# A minibinder against a Streptomyces MarR regulator

The target was a MarR family transcriptional regulator from Streptomyces.

Target sequence: MRGRATRTPGALSLTHARALRVLADQGPLPVGRLAAARETTGAAATQLVNGLAAAGHVTRERPAGDKRSVTVALTDSGRLLHQERQAALTQDLDTALAHHGTVALGTATDVLRELVTIHDRL

Starting binder: SSDSILVIPVILLEIPVIEAKLRAKEAKKNGDKEKYEKYADKDDESYYIAKILEEVIKRRAKEA

A model of the two together, with the target as the first chain:
Amino acid sequence: MRGRATRTPGALSLTHARALRVLADQGPLPVGRLAAARETTGAAATQLVNGLAAAGHVTRERPAGDKRSVTVALTDSGRLLHQERQAALTQDLDTALAHHGTVALGTATDVLRELVTIHDRL
Amino acid sequence: SSDSILVIPVILLEIPVIEAKLRAKEAKKNGDKEKYEKYADKDDESYYIAKILEEVIKRRAKEA
């Protein structure tokens, strides 16, 4: 029983998981914009999209009136995969916190907000 | 005490987030594209997990 819970078939690489998350949050994006925060080469961005498209998680679209602009959009499968991954992470964290009281949760919230603030300033 | 038990897991999750960001910045400054991509991926994932943890903690604290 426990082995099944700790092994999720179809686990994504971090690069693929990020791409799905960005598309879920921002909607369809040009291939270049999907890679832009990383200064990733055009070839690397194309390979990322090819892998996700081959797995059925994204499609390439050409918005009407702009043949030179290709955007990447989630398929239903890609959106579901991201949502399932996010829900699994949320549930695992929620379960880990299930036995802690209000004082402990309040303290942890304060610490976490300070660390996120530090990260945001870096 | 049981109150301090939760702080340790939070710190253990957040230290790698800060470290990954600093290592990605250093790799970018040094022109090391391979290390930059490695640590940037770790930074993005670690930060994402931290944000989810923050929301879960806040939700449970309000419901308690």

Every structure and binding effect here was predicted from computer models of the interface, and none was measured.

## Near the target's E39 and L112

We began with K33→Q in the binder's second helix, and it ranked about level with the starting design. K33 had no stable partner, whereas the glutamine hydrogen-bonded to the backbone of the target's E39. A bond at the edge of an interface competes with water, which may be why it earned nothing. The start remained our reference, the best design so far, on which each mutant was built.

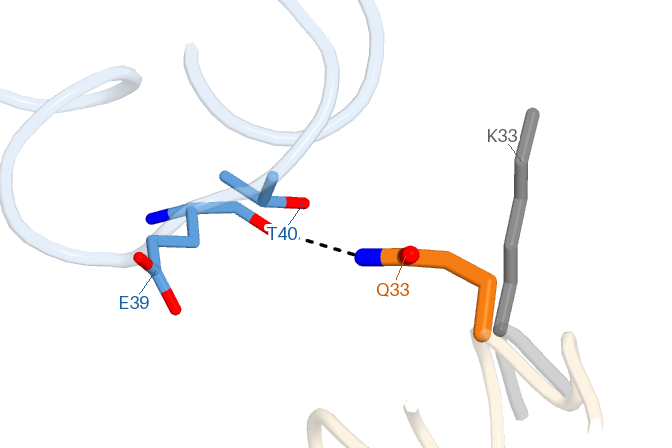
K33→Q beside the target's E39 and T40, with the old side chain in gray, the new one in orange and target residues in blue. Each close-up shows one of several predicted models, with close polar atoms joined by dashes; some don't hold up in repeat predictions, and the text doesn't count them.

With E14→M, in the first helix, predicted affinity was higher. The glutamate had rested against the target's L112 and L115, placing a charge on a greasy surface. Methionine kept both contacts and also reached V116. A long, flexible, nonpolar side chain probably suited this patch better, and the mutant became the reference.

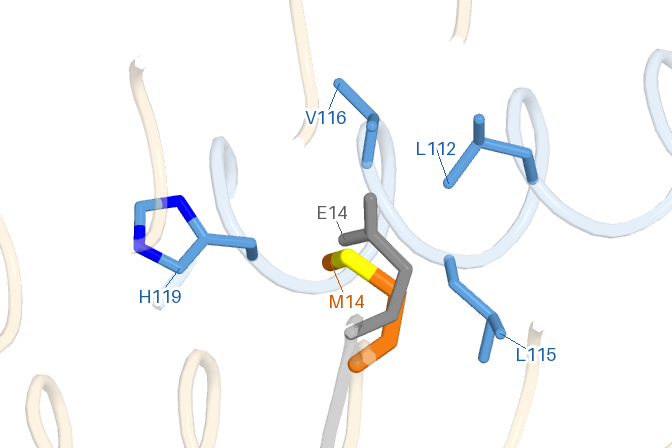
E14→M with the target's L112, L115, V116 and H119.

Y36→F, in the second helix, made no real difference to the ranking. The tyrosine had hydrogen-bonded to the backbone of the target's A37 and leaned on R38. Phenylalanine, lacking the hydroxyl, kept only the R38 contact. The bond was apparently dispensable, but with nothing gained, Y36 stayed.

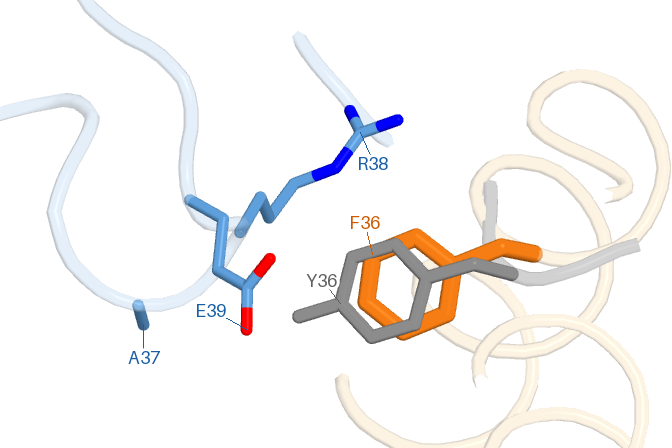
Y36→F with the target's A37, R38 and E39.

## The middle of the second helix

The K51→V mutant was predicted to bind worse. The lysine had only grazed the target's V116, and valine made no lasting contact, while the binder's I49 slipped off the target's L89. Such small losses hardly explained the result. Valine branches at its beta carbon, which helices tolerate poorly, so the cost may have lain within the binder. We kept K51.

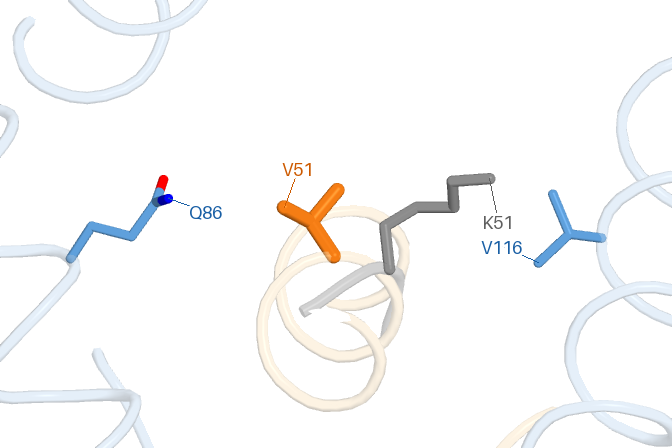
K51→V with the target's Q86 and V116.

Next came Y48→N together with E54→L, and the pair ranked better. The small asparagine preserved the tyrosine's contact with the target's R21 and its hydrogen bond to Q86, though it no longer packed against Q86. At position 54, leucine gave up a salt bridge to the target's R113, stayed on L112 and added T109. Nonpolar packing may have been worth more there than the charge pair, but neither change was tested alone. Both entered the reference.

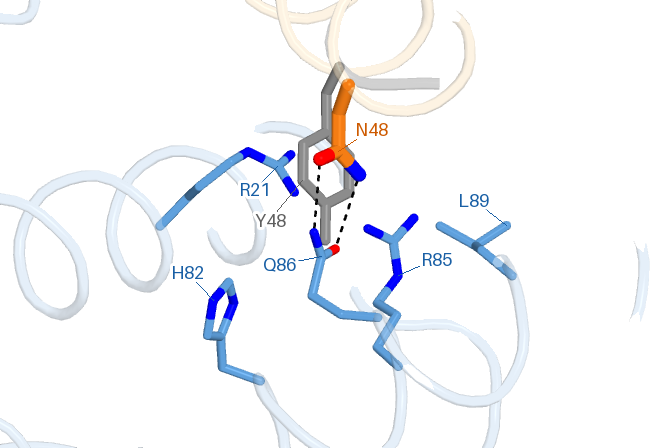
Y48→N with the target's R21, H82, R85, Q86 and L89.

After I49→Q, predicted affinity was essentially unchanged. Glutamine lay against the target's L89 just as isoleucine had, presumably using the nonpolar stretch of its side chain. The position seemed tolerant of a polar tip, and the reference retained I49.

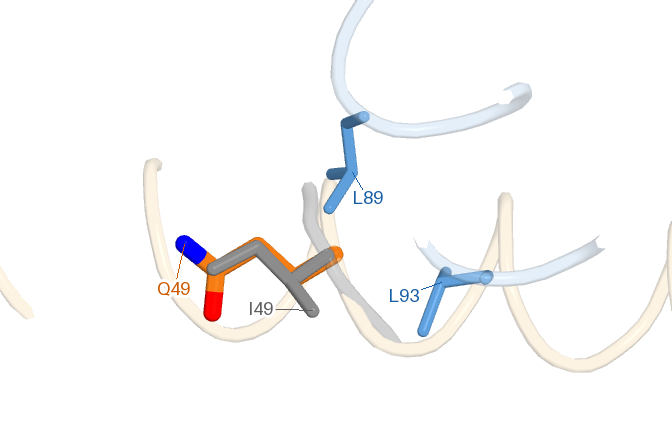
I49→Q with the target's L89 and L93.

## The first helix and its surroundings

V7→M was expected to be a much weaker binder. Valine had touched the target's V111, and methionine touched both V111 and T107, but the binder's nearby V10 lost its hold on V111. Perhaps the longer side chain disturbed how the helix sat. The contacts did not account for so large a drop, and V7 stayed.

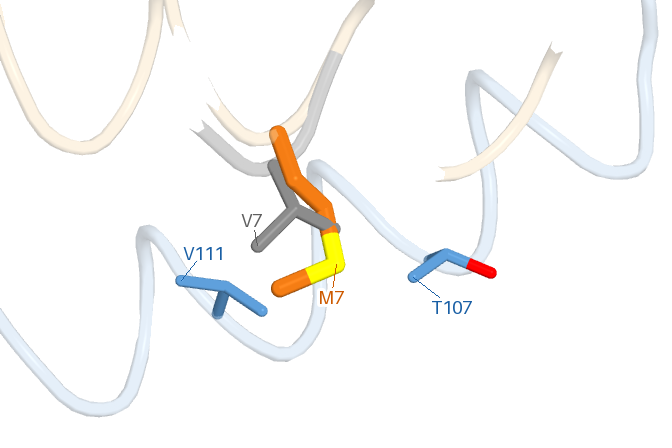
V7→M with the target's T107 and V111.

We then combined I5→Q in the first helix with L54→N in the second, and this mutant ranked far worse. I5 had merely brushed the target's H100 and A104, and glutamine brushed only H100. Asparagine at 54 kept L112 but lost T109, and the binder's V10 again left V111. Putting a short polar group against the target's leucine was a plausible cause, though the change at position 5 could have contributed. Neither was kept.

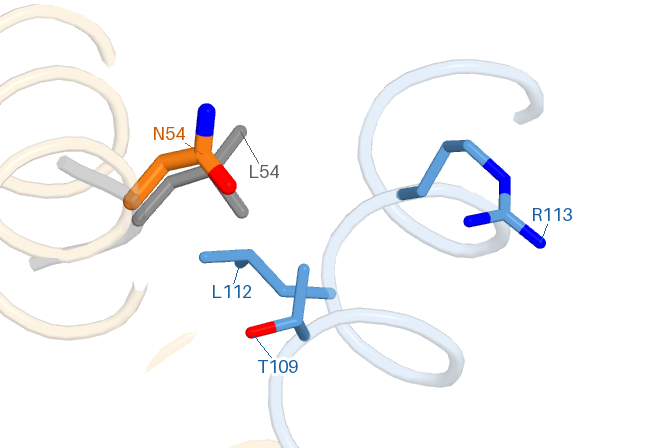
L54→N with the target's T109, L112 and R113.

Predicted affinity was lower with L6→V. Leucine, early in the first helix, had nestled among the target's H100, A104, L105 and A108. The shorter valine reached only H100 and A108, and the binder's D3 came away from V103. This hollow seemed to need the reach of leucine, so L6 remained.

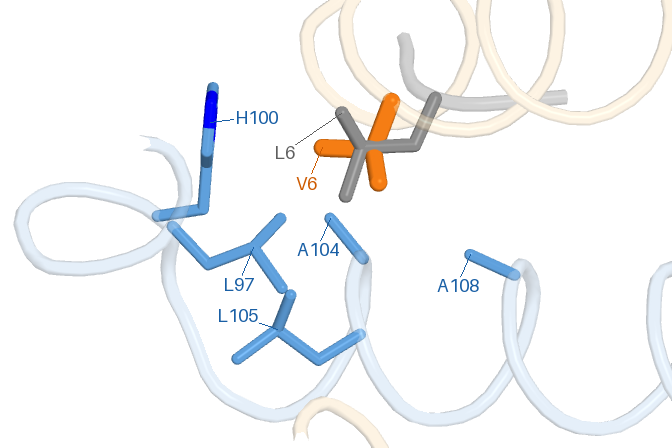
L6→V with the target's L97, H100, A104, L105 and A108.

Returning to position 14, M14→I was predicted to bind far worse. Methionine had spanned the target's L112, L115 and V116, whereas isoleucine met only L115. Being hydrophobic was evidently not enough. Even the original glutamate had reached L112, which suggested that the site favored a long side chain without a branch near the backbone. M14 stayed.

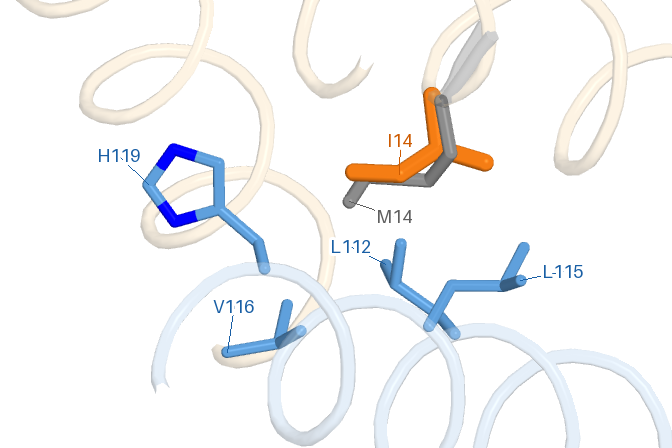
M14→I with the target's L112, L115, V116 and H119.

## Around the target's H119

A mutant carrying Y47→W and A50→F, both in the second helix, ranked much worse. Tryptophan still covered the target's V116 and H119 but lost the tyrosine's hydrogen bond to D120. Alanine had scarcely met L112, while phenylalanine pressed on L112 and V116, and the binder's M14 lost V116. The new ring may have crowded the methionine, although that effect could not be separated from the lost bond. We dropped both changes.

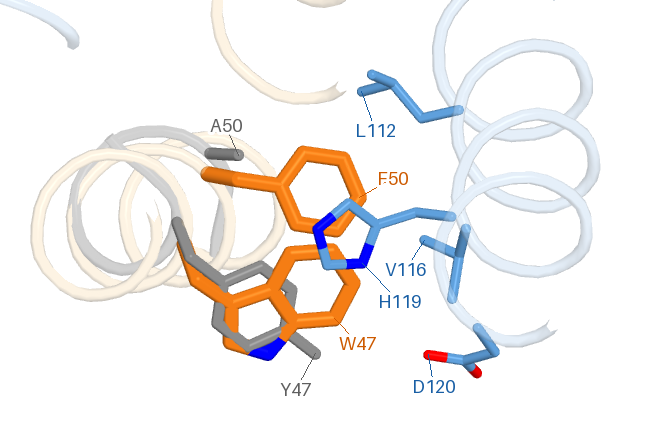
Y47→W and A50→F with the target's L112, V116, H119 and D120.

For K21→M in the first helix plus E37→Q in the second, predicted affinity was far lower. Methionine packed against the target's H119 and L122 as lysine had, but could not supply its hydrogen bond to the H119 backbone. The binder's L22 also lost L122. Glutamine at 37 traded a salt bridge with the target's R38 for a hydrogen bond to T40. Either change might have been responsible, and the reference kept both charged residues.

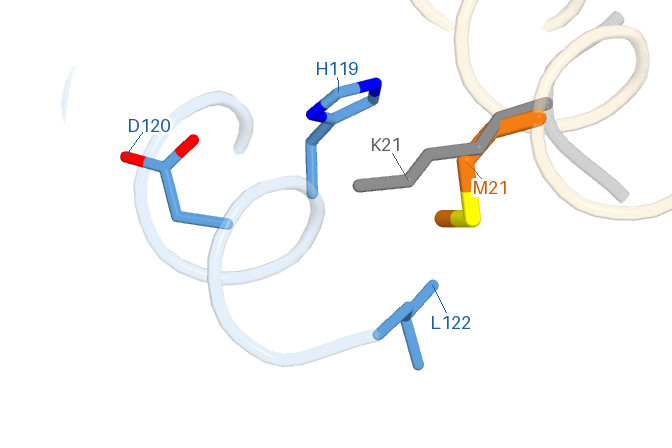
K21→M with the target's H119, D120 and L122.

## Along the second helix

I57→M was expected to be a stronger binder. Isoleucine had contacted the target's L97, L105, A108 and T109. Methionine kept L105 and A108, released the others and extended to L112. Elsewhere, the binder's K51 settled on V116 and its R60 hydrogen-bonded to the backbone of A98. A flexible chain probably fitted this nonpolar groove more comfortably, and the mutant became the reference. It did so despite losing the salt bridge from the binder's E37 to R38, hinting that this bridge was not essential.

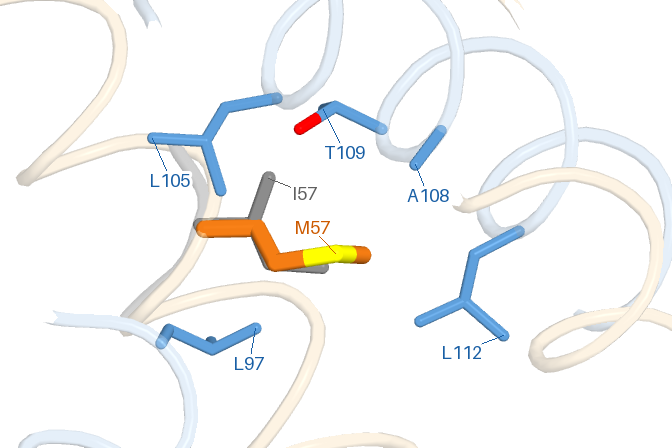
I57→M with the target's L97, L105, A108, T109 and L112.

Pairing N48→H with A64→Q, at the binder's C-terminus, gave a design that ranked worse. Histidine stayed against the target's R21 but lacked the hydrogen bond to Q86 that both tyrosine and asparagine had made. Glutamine at 64 only skimmed T102, where alanine had packed. The missing bond offered a reasonable explanation, though the pairing left it unproven, and neither change went forward.

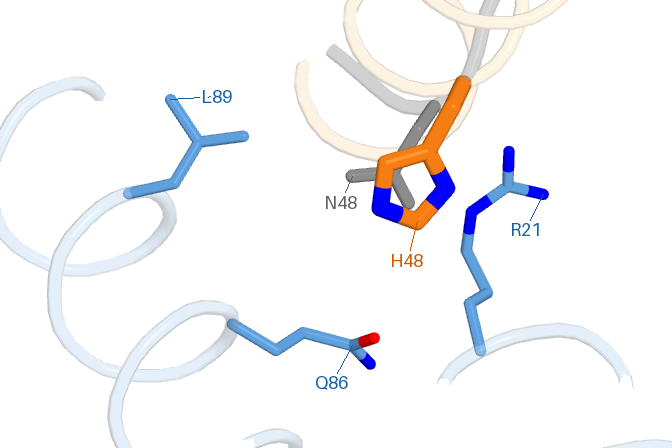
N48→H with the target's R21, Q86 and L89.

D44→Q with K51→I was predicted to bind much worse. Glutamine remained against the target's R18 but gave up the aspartate's salt bridge to R21, removing a negative charge from an arginine-rich patch. Isoleucine touched V116 as lysine had, yet, like the earlier valine, it put a beta branch into the helix. Both could have hurt, and both were discarded.

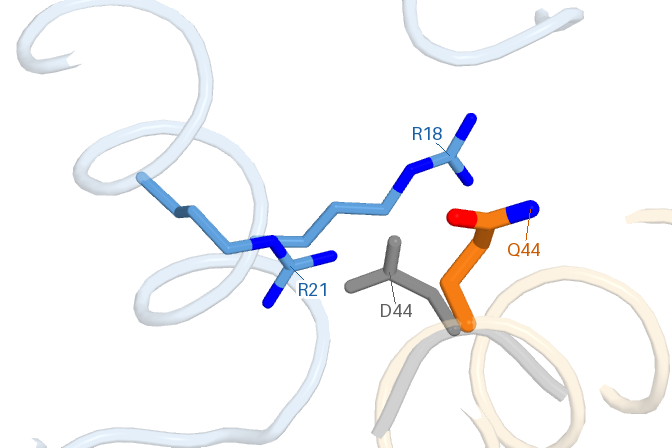
D44→Q with the target's R18 and R21.

With L54→V and M57→Q together, the ranking was far worse. Valine held the target's T109 and L112 but fell short of R113, which leucine touched in this reference. Glutamine kept L105 but shifted from A108 and L112 toward G106 and T109, and the binder's V56 lost L97. A shorter residue beside a more polar one probably left the groove less well filled, though their shares were unknown. The reference stood.

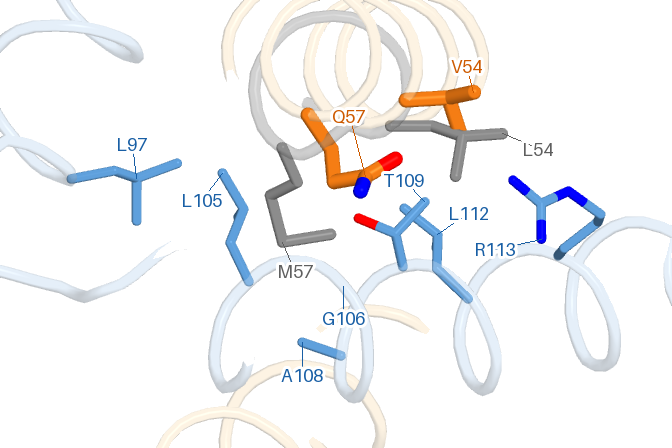
L54→V and M57→Q with target residues including L105, A108, T109, L112 and R113.

## The interface as a whole

The best design carried E14→M, Y48→N, E54→L and I57→M. It ranked far better than the start, and its interface was modelled with confidence.

Final binder: SSDSILVIPVILLMIPVIEAKLRAKEAKKNGDKEKYEKYADKDDESYNIAKILLEVMKRRAKEA

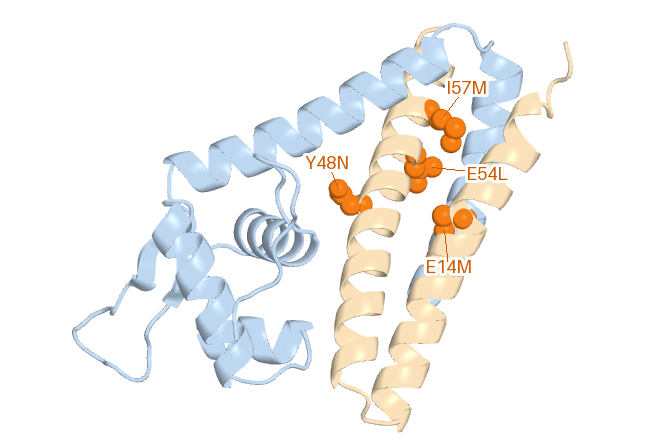
The whole final complex, with the target in pale blue, the binder in pale orange and the side chains that differ from the start as orange spheres.

So what did this target want? Above all, the predictions favored well-fitted nonpolar side chains along its helical surface from L105 to V116. The binder's M14, L54 and M57 converged on the target's L112, with L6 filling the hollow beside L105 and the compact V7 resting on V111. The clearest evidence came from single changes, which favored methionine over isoleucine at both 14 and 57, leucine over valine at 6, and valine over methionine at 7.

Around that core, the favored designs kept polar partners: the binder's K21 for the backbone of H119, Y47 for D120, N48 for Q86, and acidic D44 for the target's R21. These were less certain, since each was changed only alongside another residue. Binder positions 33, 36 and 49 tolerated the replacements tried.

The predictions argued against beta-branched residues at 14 and 51 and, more tentatively, against short or polar residues at 54, a polar one at 57, and added aromatic bulk at 47 and 50. They favored side chains whose length and shape matched the site, and an extra contact alone did not assure a better rank.